Mutating a minibinder against a TCA17-like protein

The target is a TCA17-like protein from Saccharomycetaceae: MSLVPCFVSLIDELDKPILIYVPNETENELNDVLKYNVLSNISLDYFESPLITWTSLDTKPLLKSIFQLEGVSVFGMLIKQTGLKIVIGFAQNTLNGGDDELKEIDQIFESVRKIYVRVKCNPLIANGDEISTVESLERKFDELFTSTEVEL

The starting binder is: SPKRMLDFYEYRLEQFKKNPKALEKAIKDAKENIKKFKDLISEDEMFEQLEEVIEEYAEVVGEPLPKSIVKLFKSIIKSVFKQ

Here is the predicted structure of the unmutated complex.
């Protein structure tokens, strides 16, 4: 069974939203999309918490479960080298708490990080071209979350 | 949308052809961007990411990325990871 997030949020080092991606957005009501934006914003406070360790001693980013709210479990990862924050929400009714699901969540974060790296390191996208950046991210996220083997 | 990405890629390639300073800036920017990820991404993984960019270009534009540009970007990756 493949886990699909309800939202993926990328936030830059200045806490400016890069993109809030909602898989199958046309199937979501406006209130749900607004909820995901609020959840992403709430997560910013957790990245500044001294109680949470975001990187290992060798600077490897750590996956963290941050909070649960409004039926959504929210996870985070900080890429310290660039200041990128990755925030991904999952509907609680799709999570069983098993070790295999934590591995799936980690793989989703890894795939999201790889997509971001590809876009940032793509020399055909000019630095500062936010429109091209967002279009490239959305295209790759569509491929990841709509073309993967998803058990419905 | 694929049409927007087509426009962006065509514009970028035209800038490289018409303005040598644009290509010089792209090389400098690529080195800086790749350096940011050097501690997280192996050289082999970075080449894999470049191959994905090459494939995307061909799909979107309908023709292969010029080989001189491919060689240049591969050399940039090698240069960054050799340090």
């Amino acid at each position: 069974m493949s886990l699909v997030p309800c939202f993926v949020s990328l936030i830059d080092e200045l806490d400016k939203p890069i993109l809030i991606y909602v898989p199958n957005e046309t199937e979501n009501e406006l209130n749900d999309v607004l909820k995901y934006n609020v959840l992403s914003n709430i997560s910013l406070d957790y990245f500044e918490s001294p109680l949470i360790t975001w990187t290992s001693l060798d600077t490897k980013p750590l996956l963290k479960s941050i909070f649960q709210l409004e039926g959504v479990s929210v996870f985070g990862m900080l890429i310290k080298q660039t200041g990128l924050k990755i925030v991904i929400g999952f509907a609680q009714n799709t999570l069983n708490g098993g070790d295999d699901e934590l591995k799936e969540i980690d793989q989703i974060f890894e795939s999201v990080r790889k997509i971001y790296v590809r876009v940032k390191c793509n020399p055909l996208i000019a630095n500062g071209d936010e429109i091209s950046t967002v279009e490239s991210l959305e295209r790759k996220f569509d491929e990841l979350f709509t073309s993967t083997e998803v058990e419905l | 949308s694929p049409k927007r990405m087509l426009d962006f890629y065509e514009y970028r390639l035209e800038q490289f052809k018409k303005n040598p300073k644009a290509l010089e800036k792209a090389i400098k920017d690529a080195k800086e961007n790749i350096k940011k990820f050097k501690d997280l991404i192996s050289e082999d993984e970075m080449f894999e990411q470049l191959e994905e960019v090459i494939e995307e270009y061909a799909e979107v534009v309908g023709e292969p990325l010029p080989k001189s540009i491919v060689k240049l970007f591969k050399s940039i990756i090698k240069s960054v990871f050799k340090q």

All structures and effects here are computed, not measured, with each effect coming from a comparison of predicted interfaces.

In the first trial, binder R4 lies against target E135, binder N33 hydrogen-bonds to target N127 and the K120 backbone, and binder Y57 grazes target L124. True or false: R4K, N33Y and Y57I would boost affinity. False; predicted affinity falls sharply, and the starting design remains the baseline. K4 gains a salt bridge and I57 packs on L124, but Y33 loses the backbone bond, which probably suits a short amide better than a long ring.

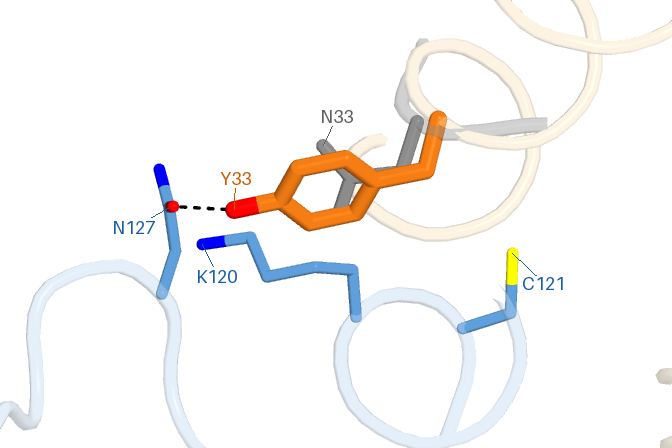
N33Y beside target K120, C121 and N127, with the old side chain gray, the new one orange and target residues blue. Each close-up shows one of several predicted models, with close polar atoms joined by dashes; the text counts only contacts that most of the models share.

Binder R4 contacts target E135, V53 rests on target R118 and N122, and V60 brushes target R139. If I introduce R4E, V53M and V60Y, does binding go down? Yes, it is predicted to drop. M53 moves onto target P123 and L124, and Y60 packs on R139, but E4 puts a negative charge beside E135. That repulsion may contribute, as may the loss of binder Y9's hydrogen bond to target N122.

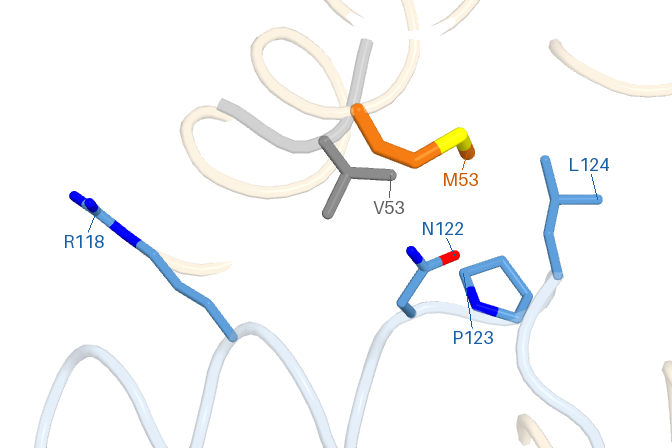
V53M with target R118, N122, P123 and L124.

Binder E45 and E56, on helix 3, form salt bridges with target K114 and R139, while R4 touches target E135 and L65 touches target L124. Should I worry that R4K, E45S, E56G and L65P might wreck binding? Yes, predicted binding is far worse. No reliable pose emerges, so explanations are tentative: two acidic partners disappear, glycine can loosen a helix, and proline constrains a loop.

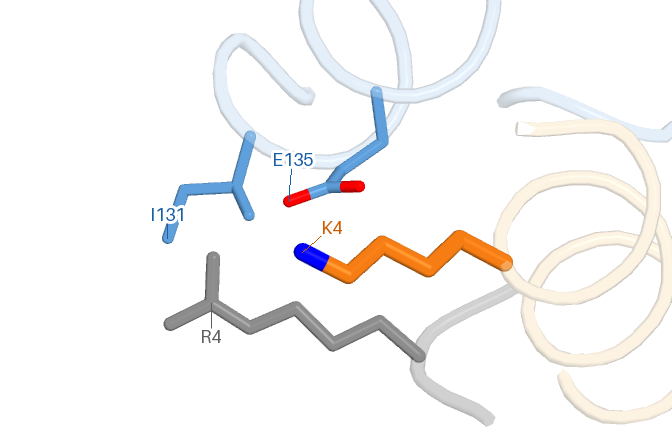
R4K near target I131 and E135, overlaid on the baseline pose.

Binder F16 skims target P123 and L124, and E52 forms a salt bridge with target R118. Would F16I and E52W hurt how the binder sticks? No, the prediction shows no real effect, and the baseline stays. I16 makes no lasting contact, while W52 lies against R118, perhaps replacing the charge pair with ring packing.

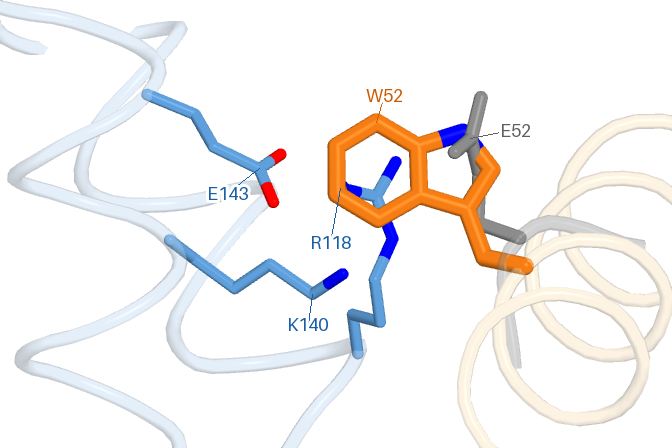
E52W with target R118, K140 and E143.

Binder R12 covers target L124 and A126. On helix 2, N33 bonds to target K120 and N127, I34 touches target C121, and K36 touches target T82. True or false: R12M, N33E, I34K and K36R would raise affinity. False; modelled affinity plunges. E33 and R36 form salt bridges with target K120 and E13, and K34 bonds to the K120 backbone, but M12 loses contact and the pose shifts. The new charge pairs apparently cannot replace the original fit.

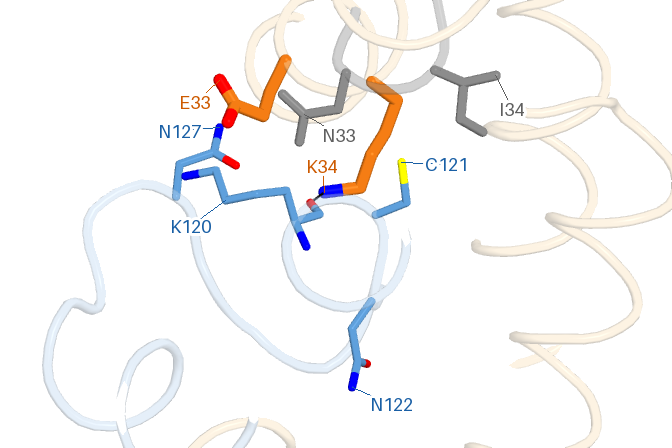
N33E and I34K with target K120, C121, N122 and N127.

Binder S1 bonds through its backbone to target E135, and F8 packs on target I131 and S132. K36 touches target T82, and F37 spans target T82, Y116, V117, K120 and C121. If I make S1N, F8I, K36Y and F37R, does binding go down? No, it is predicted to rise, and this becomes the baseline. N1 only grazes E135, I8 rests on S132 and E135, and Y36 keeps T82. R37 lies along V117 and K120 despite the like charge, possibly using its hydrocarbon stem. No single mutation can take the credit.

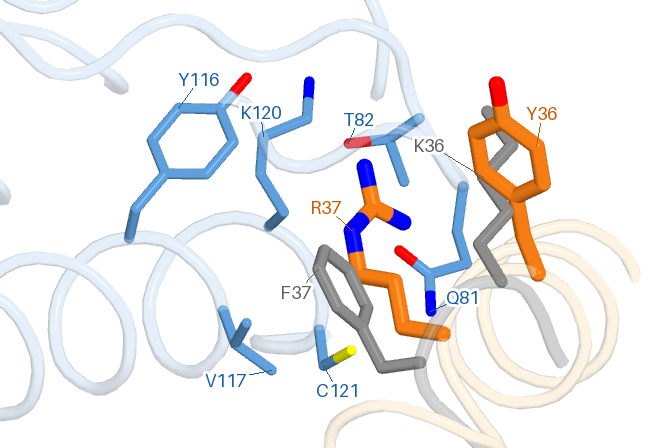
F37R and K36Y with target Q81, T82, Y116, V117, K120 and C121.

Binder E52 pairs with target R118, and L65 sits on target L124. Is there reason to fear E52D and L65W? Yes, binding is predicted to worsen. D52 keeps the salt bridge and W65 reaches both target P123 and L124, so the contacts do not explain the decline.

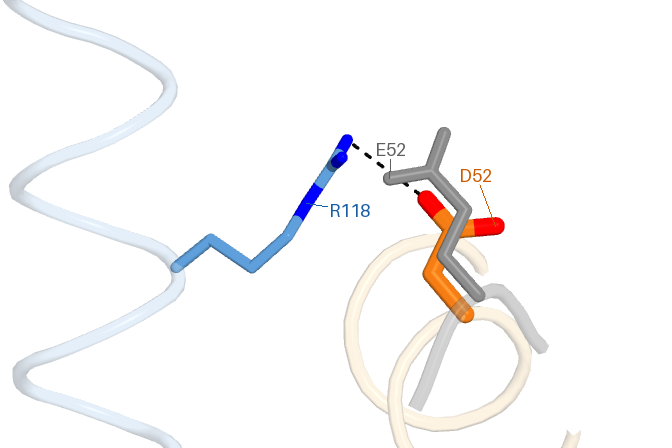
E52D beside target R118.

Binder E14 has no lasting target contact, and Q49, on helix 3, leans on target R118. Would E14L and Q49L hurt binding? No, they are predicted to help, and both enter the baseline. L49 adds target C121 to its contact with R118, plausibly because leucine suits cysteine and the arginine stem. L14 stays off the interface, though an indirect effect is possible.

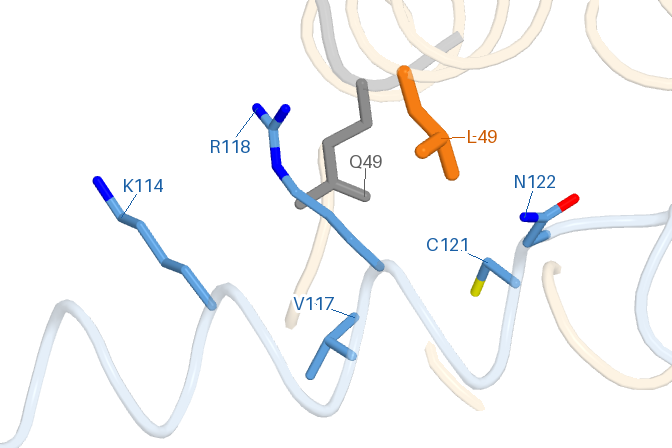
Q49L with target K114, V117, R118, C121 and N122.

Binder M5 packs on target E135 and S136, and K31 has no stable partner. R37 lies on target V117, K120 and C121, and E56 pairs with target R139 and K140. True or false: M5P, K31E, R37Y and E56Q would boost affinity. False; computed affinity stays level, and none is kept. P5 loses contact and Q56 loses the salt bridges, but Y37 adds target T82 and removes a like-charge pairing, so the effects may cancel.

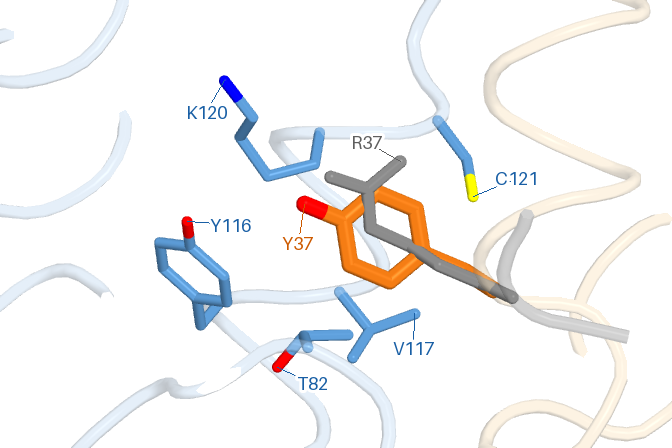
R37Y with target T82, Y116, V117, K120 and C121.

Binder Y9 hydrogen-bonds to target N122 and, like L65, packs on target L124. R37 and L49 share target C121. If I introduce Y9V, R37W, L49A and L65R, does binding go down? Yes, steeply, in the prediction. W37 spreads onto target T82 and Y116, but V9 loses the hydrogen bond, A49 leaves C121 and R65 leaves L124. Uncovering these hydrophobic residues probably outweighs the added ring.

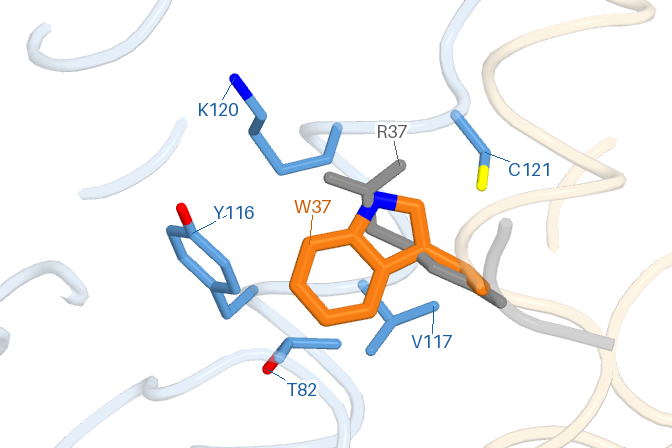
R37W with target T82, Y116, V117, K120 and C121.

Binder R4 grazes target E135, Y9 bonds to target N122, D29 touches target N127, and L40 packs on target I79, Q81 and V117. Should R4T, Y9F, D29Q and L40M worry me? Yes, weaker binding is predicted. The pose shifts, T4 and Q29 have no lasting partners, and M40 packs on target T82 instead. F9 still covers target L124 but cannot bond to N122, suggesting that the tyrosine hydroxyl matters.

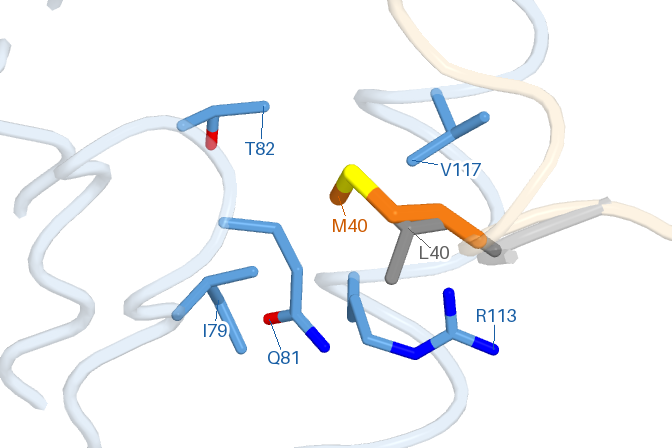
L40M with target I79, Q81, T82, R113 and V117.

Binder A30 just reaches target P123, and F73, on helix 4, packs on target P123 and L124. Would A30V and F73R hurt binding? Yes, they are predicted to hurt badly. With no dependable pose the cause is uncertain, but arginine brings charge to a hydrophobic patch, and valine may crowd it.

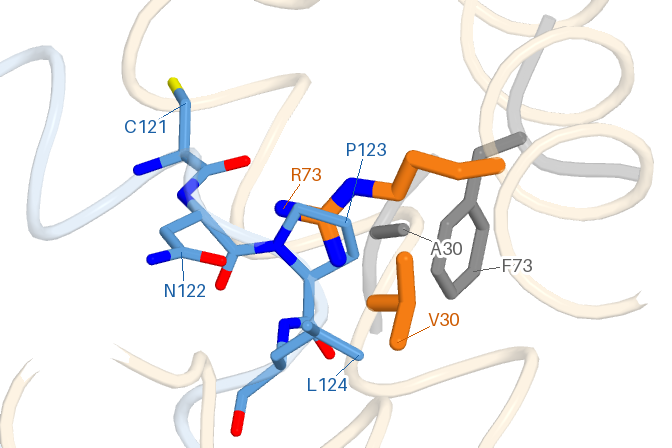
F73R and A30V near target C121 through L124, overlaid on the baseline pose.

Binder D29 touches target N127, E45 brushes target K114 and R118, and E56 pairs with target R139 and K140. True or false: D29E, E45D and E56Q would strengthen binding. False; predicted affinity holds level, so the baseline stands. E29 loses contact, D45 remains marginal, and Q56 trades its salt bridges for a hydrogen bond to target N122. Having twice appeared in neutral sets, E56Q suggests this charge is dispensable.

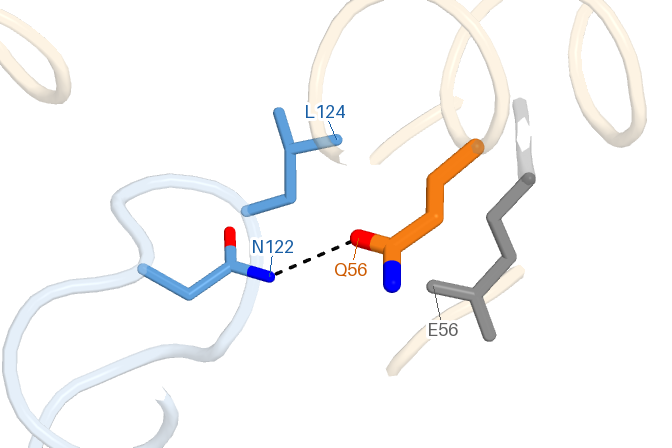
E56Q with target N122 and L124, the old binder overlaid on the new pose.

Binder N33 bonds to target N127 and the K120 backbone, while L49 packs on target R118 and C121. If I make N33Y and L49Q, does binding go down? Yes, a large drop is predicted. Y33 loses both hydrogen bonds, and Q49 bonds to the R118 backbone but leaves C121. Either could be responsible, though every replacement of N33 has lost the K120 backbone bond and accompanied a steep decline.

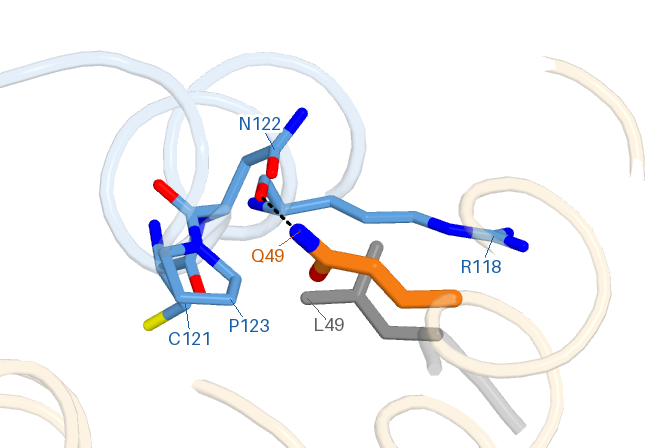
L49Q with target R118, C121, N122 and P123.

Binder R12 covers target L124 and A126, and L65 also packs on L124. Should I worry about R12Q and L65Q? Yes, modelled binding worsens. Q12 keeps L124 but loses A126, and Q65 only skims L124. Thinner coverage of this target loop is a likely reason.

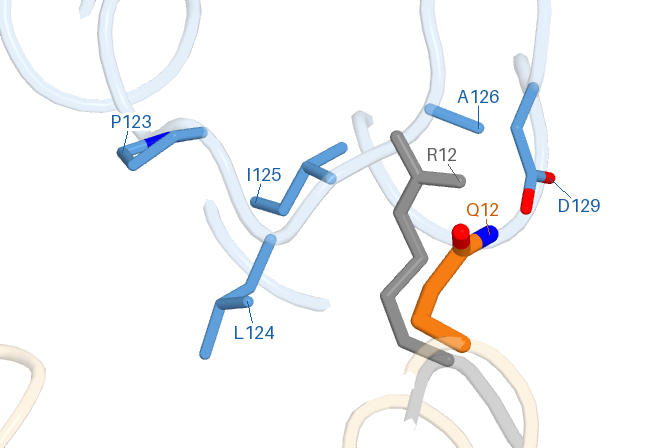
R12Q with target P123 through A126 and D129.

Binder Y9 engages target N122 and L124, F16 grazes L124, and L49 rests on target R118 and C121. Would Y9M, F16E and L49M hurt binding? Yes, they are predicted to weaken it. M49 keeps both partners and E16 has none. M9 keeps L124 but, like valine and phenylalanine before it, loses the N122 bond, which may be the cost.

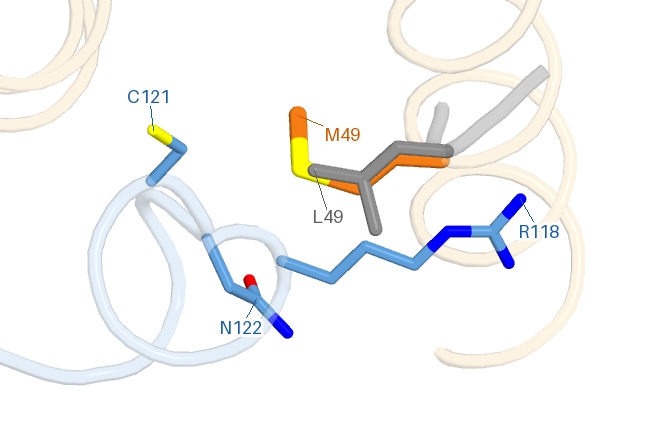
L49M with target R118, C121 and N122.

Binder P2 has no lasting target contact, while E48 and E52 both pair with target R118. True or false: P2Y, E48G and E52D would boost affinity. True, predicted affinity goes up, giving a new baseline. Y2 and G48 stay off the target, D52 bridges target R118 and K140, and binder R12 gains a bond to the target P123 backbone. The double bridge may help, but E52D also appeared in a weaker design, so context seems to matter.

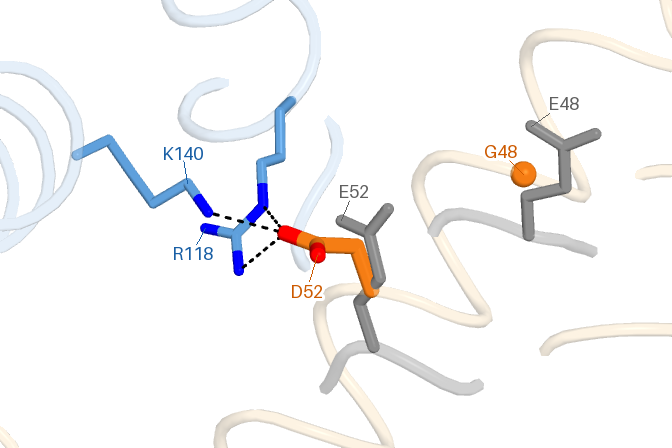
E52D and E48G with target R118 and K140.

Binder I8 packs on target S132 and E135, M46 on target C121, and L65 on target L124. If I introduce I8V, M46G and L65G, does binding go down? Yes, it is predicted to fall sharply. The pose shifts, V8 merely brushes target D129, and both glycines lose contact. Removing so much hydrophobic surface probably undermines the fit.

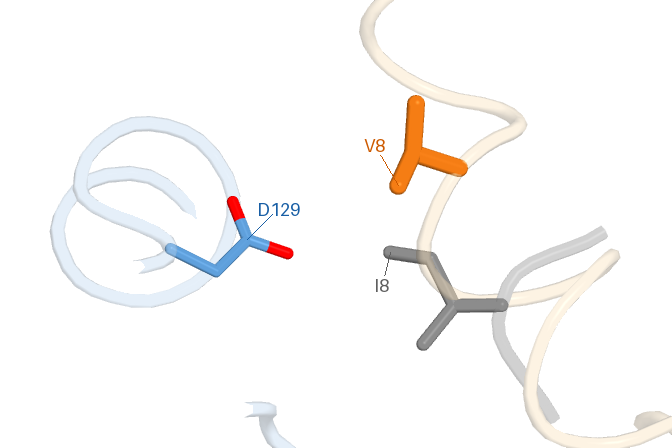
I8V near target D129, the old binder overlaid on the new pose.

Binder A26 grazes target P123, and E59 forms a salt bridge with target R139. Might A26L and E59D wreck binding? Yes, predicted binding is much worse. Both contacts survive, so they explain little. Binder A30 and N33 lose some packing, hinting that the larger leucine disturbs helix 2.

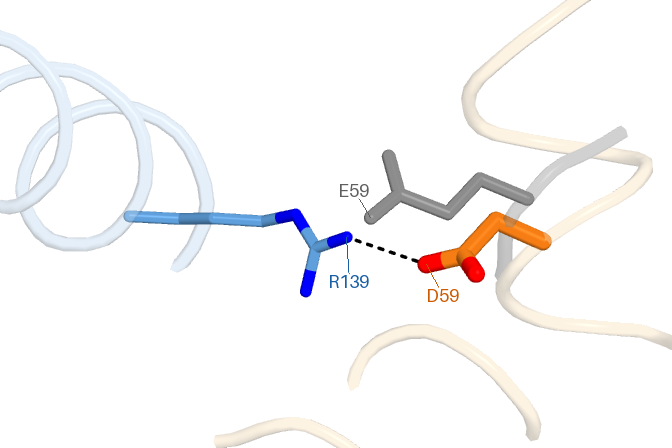
E59D beside target R139.

The best design carries S1N, P2Y, F8I, E14L, K36Y, F37R, E48G, Q49L and E52D, and is predicted to bind far better than the start: NYKRMLDIYEYRLLQFKKNPKALEKAIKDAKENIKYRKDLISEDEMFGLLEDVIEEYAEVVGEPLPKSIVKLFKSIIKSVFKQ

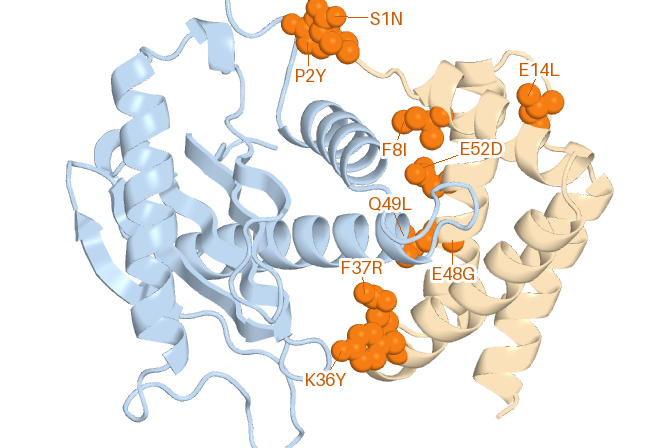
The final complex, with the target pale blue, the binder pale orange and changed side chains as orange spheres.

The predictions favor hydrophobic cover from target V117 to L124, with binder I34 and M46 on C121, L49 on V117 and R118, and L65 and F73 on L124. They also favor polar anchors: binder Y9 to target N122, N33 to target K120 and N127, and R12 along the target P123 to A126 loop. Binder M5 and I8 pack near target E135, and Y36, R37 and L40 cover the patch around target T82 and V117, where tyrosine also seems tolerated at 37. Acidic residues on helix 3 suit target K114, R118, R139 and K140, though individual salt bridges appear replaceable.

Although these mutations were tried only in combination, the predictions argue against replacing binder Y9, R12, N33 or L65, putting charge at 34 or 73, stripping the side chain from 46, or enlarging A26 and A30.